The target was a FAS1 domain-containing protein from Verrucomicrobiae.

Target sequence: MRSLTSSLCPLLITLSLSVTPFFTQELRADHHEEKDIVTLASEHKSLKTLVKALKSAGLTDILKLKGPFTVLAPTDDAFSKLPEGTLEGLLQPENRQKLAILLKNHVLTAQLKSADLKPGTRKSIAGKELTVTHEASEDPEGSPVIKIHSATVTKADIMSSNGVIHLIDAVLIPQP

Starting minibinder sequence: SIIMELIRRARRAIRDLRRHPKETERAKDRANEIFMAFMRALQANEDPGDEPLFDRLFDLLLQLMREVRAAEEAQ

Folding the sequences together gives this model.
């Protein structure tokens, strides 16, 4: 039973027979489970601002930990909704600590898929409470819309090797 | 305090990695355990400590992970 149970390679060879559900099918080549959150975010077209901010605040190495983490990732469009000059100010070296607190407010220390994001409160790694609510979808057959404070989850369940990323449409600003 | 114990564990993890630079997976496991214990204590309000101790611990974990990265690149 030692090496990755070197037997797992034979198990993959027998997929068509005994491997039925999704447990071993999660090894399909089209998913991102081998890439960590930082790598996936760095490759995502809409997360350039978040990645820049994480690097500036010195937080990328913490997100390389094994976790698990949940990252509520504001898109570039979400950052563009900040008052003019706000992001540029936070990126200044003298504001690095403020930027770190802001970004920590987007990270949870658990793997919370969309199904796990139930209404209620959870603490971010900044120590601030995030309020999760659900709203009815305009799609008659759709799942509820998940909100974190006033931000809406626009794409959920981007799986990584050390957690999950959910895209949100607004930056989560910690209140004083 | 709980935070001081976690600081001591982080310092030990750094020293152990320096002595055994090939043991990068163990160092990552230790870093993660320390960070998760810190987050549990912070979220439970069990030992808030003062802010400089939190910053010290966070900096040590960053240092450990930078040294892990350097050790992996050297291999």

All structures and changes in binding described here were predicted by computation, and none was measured.

The first mutant carried Phe58Leu in helix 3 of the binder, and predicted binding was reduced. Phe58 had rested against Leu59, Ile62 and Lys104 of the target, whereas leucine only grazed Lys104. The smaller side chain was probably unable to span this largely nonpolar patch. The starting design remained the reference, the best design so far, on which each new mutant was built and against which it was judged.

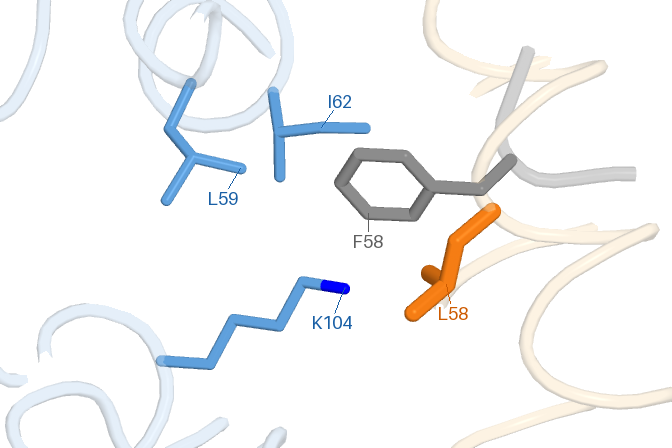
Phe58Leu beside target Leu59, Ile62 and Lys104, with the old side chain in gray, the new one in orange and target residues in blue. In every panel, a dashed line is a polar contact in that particular model; the text counts only contacts that most of the models share.

With Phe38Tyr, in helix 2, the modelled interface improved. Phenylalanine had made no lasting contact with the target, and tyrosine just reached target Ile125. The added hydroxyl may have suited a partly exposed position, but so light a contact did not by itself explain the gain. This mutant became the reference.

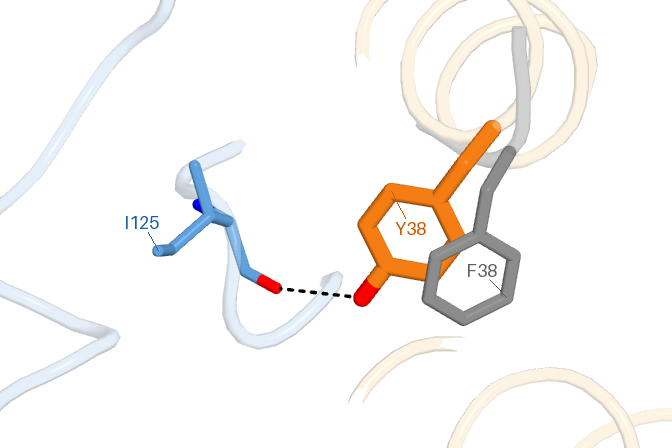
Phe38Tyr with target Ile125.

Met39Gly in helix 2 was combined with Leu62Lys in helix 3, and computed binding went up. Met39 had lain against target Thr109 and Ile125, while glycine merely brushed Thr109. Lys62 kept the leucine's contact with target Ile62, gave up the one with Asp61 and formed a hydrogen bond to the backbone of Ala57.

Elsewhere, binder Leu42 and Gln43 gained hydrogen bonds to target Lys123, and binder Asn32 met target Leu65. Binder Met65 lost touch with target Lys64, as did binder Arg66 with target Gly58 and Asp61. Removing the methionine may have let the end of helix 2 settle nearer the strand bearing Lys123, although neither mutation was tested alone. Both were carried forward.

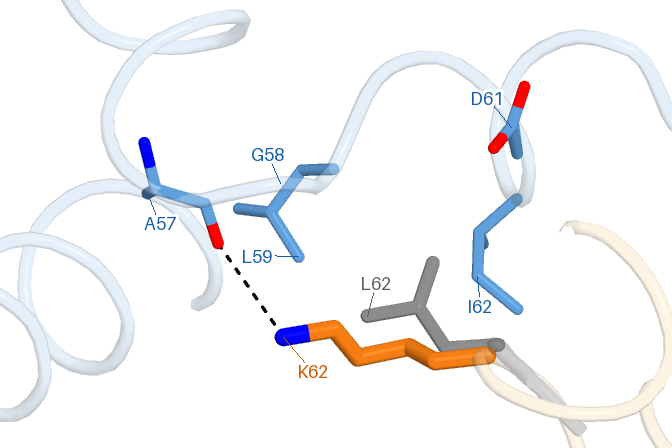
Leu62Lys with target Ala57, Gly58, Leu59, Asp61 and Ile62.

The pairing of Gln43Phe in helix 2 with Glu51Asp in helix 3 was predicted to destabilize the complex severely. Gln43 had leaned on target Lys123 and hydrogen-bonded to its backbone, and Glu51 had lightly touched target Lys128. Neither replacement held a contact, and the backbone hydrogen bonds linking binder Leu42 and Asn45 to Lys123 also disappeared. A phenyl ring cannot replace the hydrogen bonding of an amide, so loss of this polar network was a plausible cause, though the shorter acid at position 51 may have contributed.

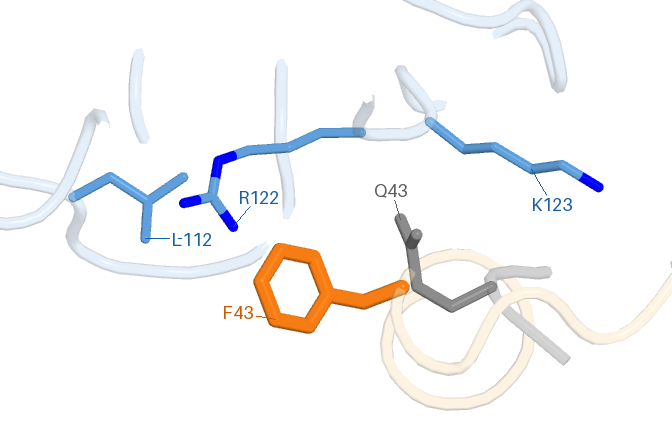
Gln43Phe near target Leu112, Arg122 and Lys123.

His20Asn, in a binder loop, and Tyr38Met together left predicted binding essentially unchanged. Position 20 did not engage the target with either side chain. In the current reference, Tyr38 lay against target Ile125 and hydrogen-bonded to its backbone, and methionine kept neither interaction. Those contacts thus appeared dispensable, at least in this pair. The mutations were not retained.

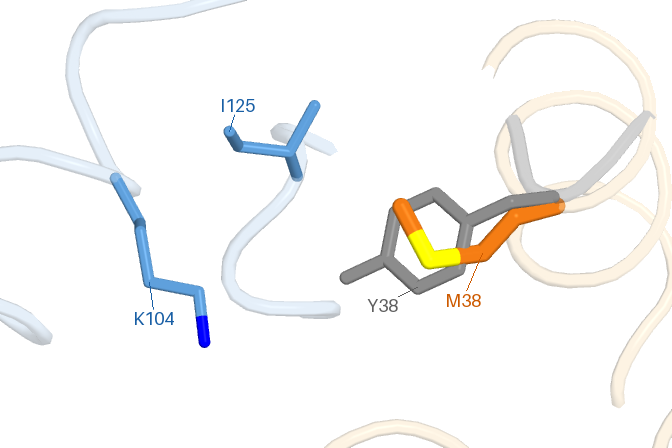
Tyr38Met with target Lys104 and Ile125.

The predicted effect of Lys62Gln with Arg66Ile, both in helix 3, was neutral. Gln62 still sat against target Ile62, and its hydrogen bond went to the backbone of target Gly58 in place of Ala57. Binder position 66 only skimmed target Asp61 before and after. One long polar side chain seemed able to stand in for another at position 62, and the reference stayed as it was.

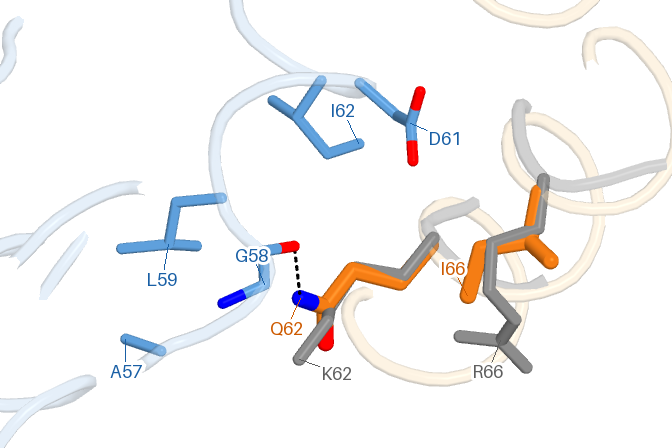
Lys62Gln and Arg66Ile alongside target Ala57, Gly58, Leu59, Asp61 and Ile62.

When Met36Phe was made in helix 2, the modelled interface deteriorated. Phenylalanine preserved the methionine's contacts with target Gly67 and Thr109 and added Pro68, so the contacts gave no clear reason for the decline. A flexible chain may have fitted against these target loops more comfortably than a rigid ring. Met36 was kept.

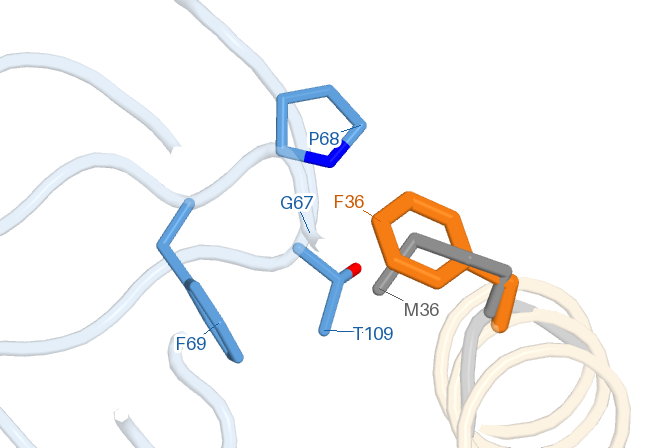
Met36Phe among target Gly67, Pro68, Phe69 and Thr109.

A mutant with Phe35Val in helix 2 and Leu61Ile in helix 3 showed about the same computed binding as the reference. Phe35 had occupied a hydrophobic patch formed by target Ile62, Leu65, Phe69, Thr109 and Ile125, of which valine reached only Phe69. However, Ile61 pressed more firmly on target Ile62 than leucine had, and binder Ala31 met target Leu65. Contacts around target Lys123 were rearranged, and binder Phe58 parted from target Leu59. Closer packing by neighbours may have made up for the missing ring. Neither mutation was adopted.

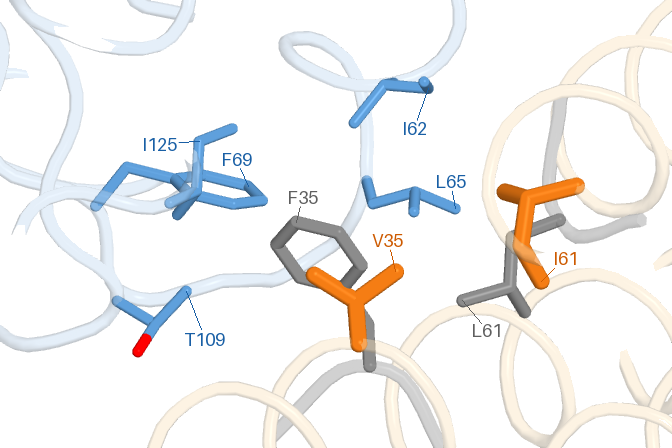
Phe35Val and Leu61Ile with target Ile62, Leu65, Phe69, Thr109 and Ile125.

At the same binder position, Phe35Glu had a strongly negative predicted effect and was discarded. The mutant could not be placed reliably on the target, so no contacts could be assigned to the glutamate. Burying a carboxylate in the nonpolar patch that phenylalanine had covered would strip it of water without supplying a charged partner, which was the likely difficulty.

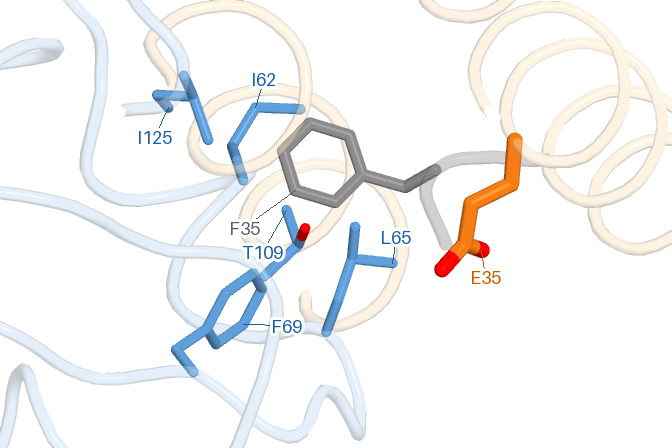
Phe35Glu, superimposed on the pose of the reference, with target Ile62, Leu65, Phe69, Thr109 and Ile125.

Arg69Phe, in helix 3, made no appreciable difference to predicted binding. The arginine's salt bridge to target Asp61 was lost, but the ring still lay against Asp61 and also reached target Lys64. The added packing may have offset the loss of the charge pair. The reference kept its arginine.

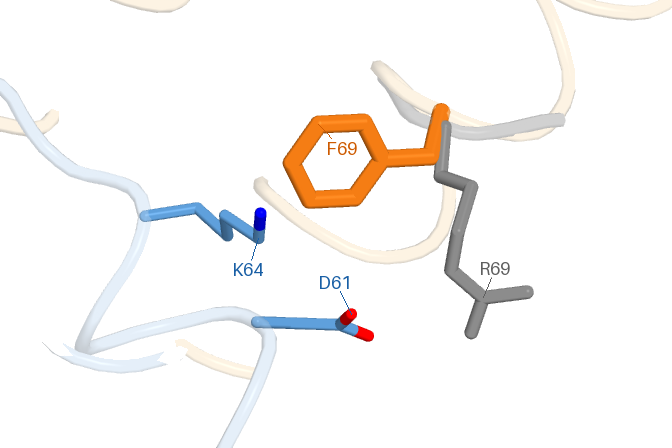
Arg69Phe beside target Asp61 and Lys64.

Computed binding went down sharply with Tyr38Val and Gly39Gln, neighbours in helix 2. Valine lost the tyrosine's hold on target Ile125. Gln39 lay against target Thr109 and formed hydrogen bonds to it and to the backbone of target Lys123, yet binder Gln43 and Asn45 lost their own bonds to Lys123, and binder Phe58 came away from target Leu59. A long side chain at position 39 may have propped the helix off the target, as the original methionine possibly had, but the valine's share could not be separated. The pair was dropped.

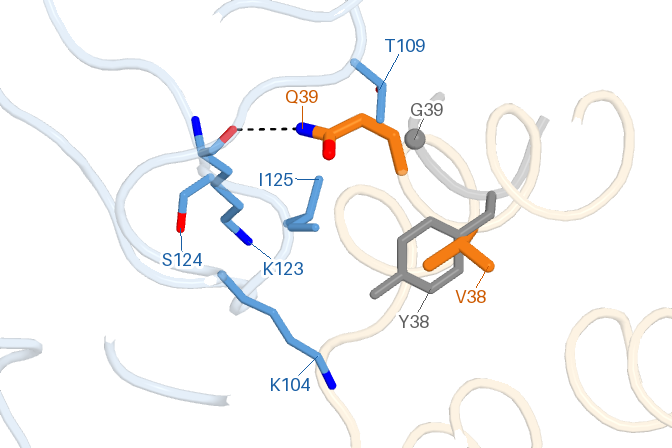
Gly39Gln and Tyr38Val with target Lys104, Thr109, Lys123, Ser124 and Ile125.

Phe35Leu was paired with Lys62Leu, a return to the starting residue at that site, and predicted binding was improved. Leu35 contacted only Phe69 and Thr109 of the target patch that phenylalanine had covered. Leu62 stayed against target Ile62 without the lysine's hydrogen bond to Ala57. Meanwhile, binder Lys28 came to rest on target Leu65, and binder Glu51 formed a salt bridge with target Lys128. The aliphatic side chains may have let the helices seat better overall, though the gain could not be assigned to either alone. This mutant became the reference.

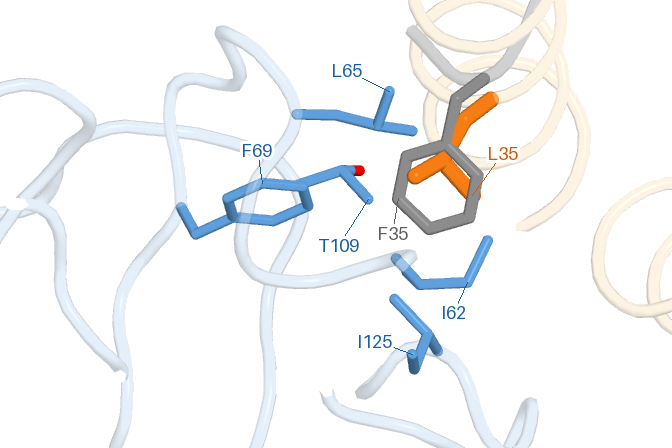
Phe35Leu among target Ile62, Leu65, Phe69, Thr109 and Ile125.

Phe58Asn was predicted to destabilize the complex. In the reference, the ring spanned target Leu59, Lys104 and Ile125, and asparagine retained only Lys104. Binder Leu42 and Asn45 also lost their backbone hydrogen bonds with target Lys123, although Leu42 now lay against that residue. Like the earlier leucine substitution, this suggested that position 58 needed a large nonpolar surface, and Phe58 stayed.

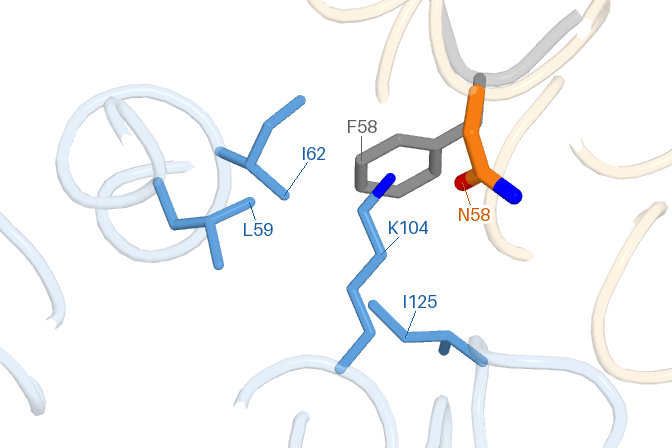
Phe58Asn with target Leu59, Ile62, Lys104 and Ile125.

For Met65Trp, in helix 3, the predicted effect was negative. Methionine had fitted against target Asp61, Ile62 and Leu65. Tryptophan exchanged Ile62 for Lys64 and added a hydrogen bond to Asp61, while binder Asp55 gained one to target Gln97. However, binder Lys28 left target Leu65, and the backbone hydrogen bonds of binder Leu42 and Asn45 with target Lys123 gave way to other contacts. The bulky indole probably shifted the binder at a cost that the new bonds did not repay, and it was not kept.

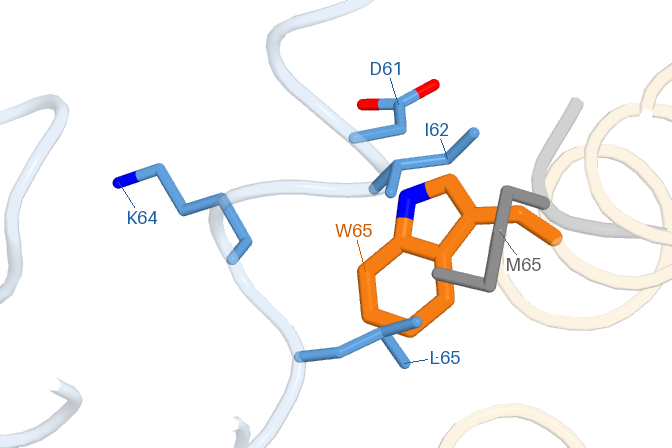
Met65Trp beside target Asp61, Ile62, Lys64 and Leu65.

With Leu35His and Phe58Glu together, the modelled interface deteriorated greatly. His35 touched target Ile62 in place of Phe69 and Thr109, and Glu58 traded the ring's broad packing for a salt bridge to target Lys104. Binder Met36 and Leu42 picked up some packing, but hydrogen bonds were lost between binder Tyr38 and target Ile125, and from binder Leu42 and Asn45 to target Lys123. The charge pair apparently could not compensate for making both hydrophobic positions polar. The reference was retained.

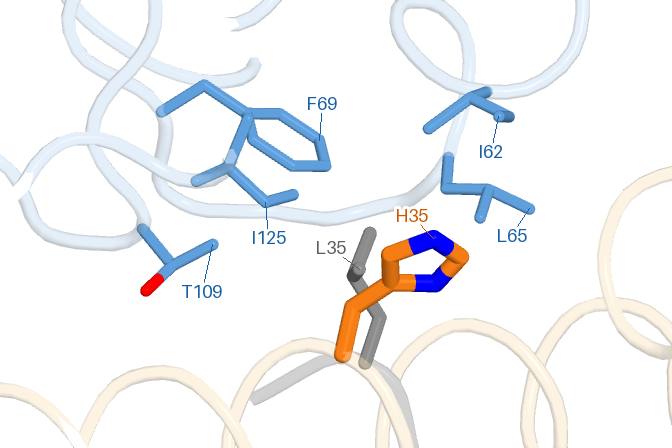
Leu35His with target Ile62, Leu65, Phe69, Thr109 and Ile125.

Leu42Glu in helix 2, combined with Arg69Lys in helix 3, reduced predicted binding. Leu42 had covered target Ile125 and Gly127 and shared a backbone hydrogen bond with Lys123, all of which glutamate replaced with a salt bridge to Lys123. Lys69 scarcely reached target Asp61, the arginine's salt-bridge partner. Binder Tyr38 and Asn45 lost their hydrogen bonds to the target as well. Since the Asp61 salt bridge had been expendable in Arg69Phe, position 42 was the likelier cause, although it was not tested alone. Both mutations were set aside.

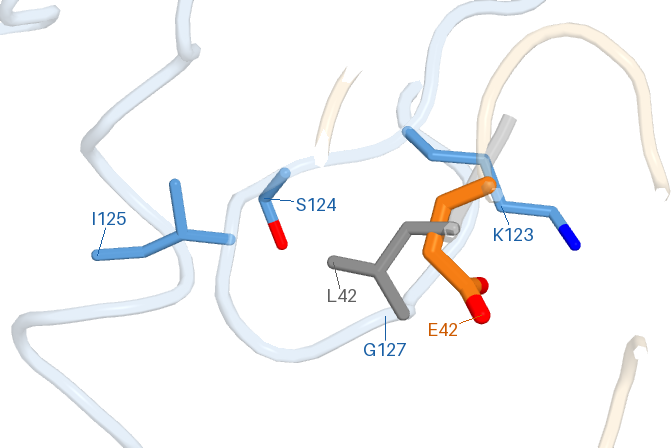
Leu42Glu near target Lys123, Ser124, Ile125 and Gly127.

Computed binding held roughly steady with Tyr38Lys. Lysine kept the hydrogen bond to the backbone of target Ile125 but lacked the ring's packing against it. Binder Leu42 gained contact with target Lys123, while the salt bridge between binder Glu51 and target Lys128 was lost. As with methionine, an aromatic ring did not appear essential here, though the reference kept Tyr38.

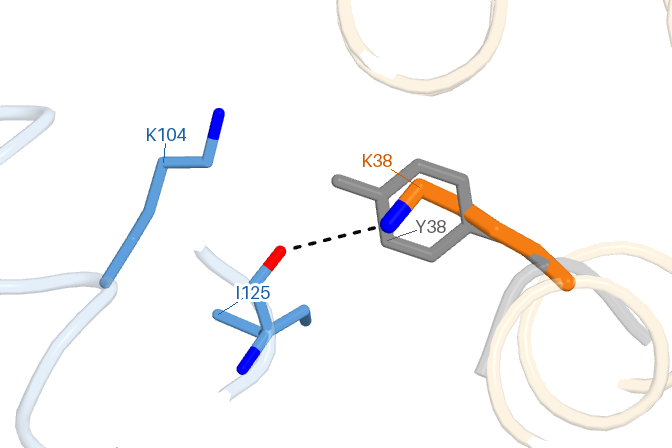
Tyr38Lys with target Lys104 and Ile125.

Ala31Arg and Asn32Asp, adjacent in helix 2, were together predicted to destabilize the complex strongly. Arg31 maintained the alanine's contact with target Leu65. Asn32 had nestled against target Leu65, Lys66 and Gly67 and hydrogen-bonded to the Gly67 backbone, whereas aspartate touched only Lys66. The salt bridge from binder Asp29 to target Lys66 also broke, and binder Lys28 and Leu35 lost contact with target Leu65 and Thr109, respectively. Aspartate lacks the amide that lets asparagine donate a hydrogen bond, which could explain the loosened grip on this loop, though crowding by arginine was also possible. Neither mutation was kept.

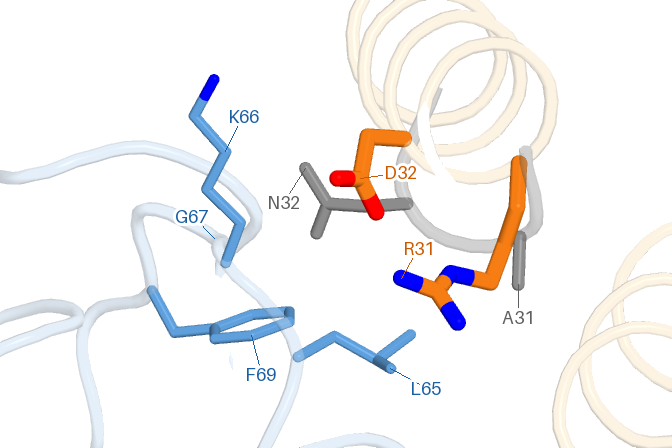
Asn32Asp and Ala31Arg with target Leu65, Lys66, Gly67 and Phe69.

The best design overall was the reference established by Phe35Leu and Lys62Leu. It differed from the start by Phe35Leu, Phe38Tyr and Met39Gly, its interface was modelled with confidence, and its predicted binding was far better than that of the starting design.

Final sequence: SIIMELIRRARRAIRDLRRHPKETERAKDRANEILMAYGRALQANEDPGDEPLFDRLFDLLLQLMREVRAAEEAQ

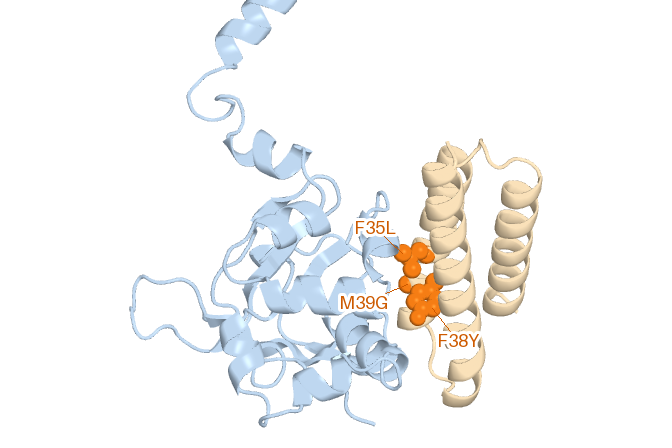
The whole final complex, with the target in pale blue, the binder in pale orange and side chains that differ from the start as orange spheres.

Taken together, the predictions favored a hydrophobic centre built from binder helices 2 and 3. It comprised an aliphatic or aromatic nonpolar side chain at position 35 against target Phe69, a large ring at 58 across target Leu59, Lys104 and Ile125, and flexible methionines at 36 and 65. Around it, the preferred designs had Asn32 bonded to the backbone of target Gly67 with a small Ala31 alongside, glycine at 39 where the helix passed target Thr109, and Leu42, Gln43 and Asn45 hydrogen-bonded to target Lys123. Binder Asp29, Glu51 and Arg69 paired with target Lys66, Lys128 and Asp61, respectively, although the Glu51 and Arg69 bridges could each be lost without evident cost. Binder positions 38 and 62 accepted several side chains, with tyrosine preferred to phenylalanine at 38.

The predictions disfavored an acid at binder position 35, smaller residues at 58 and bulky rings at 36 or 65. On the less certain evidence of paired mutations, they also argued against a long side chain at 39, and against giving up the amides at 32 and 43 or the leucine at 42. New salt bridges and hydrogen bonds did not rescue mutants that disturbed both the nonpolar packing and the backbone hydrogen bonds around target Lys123.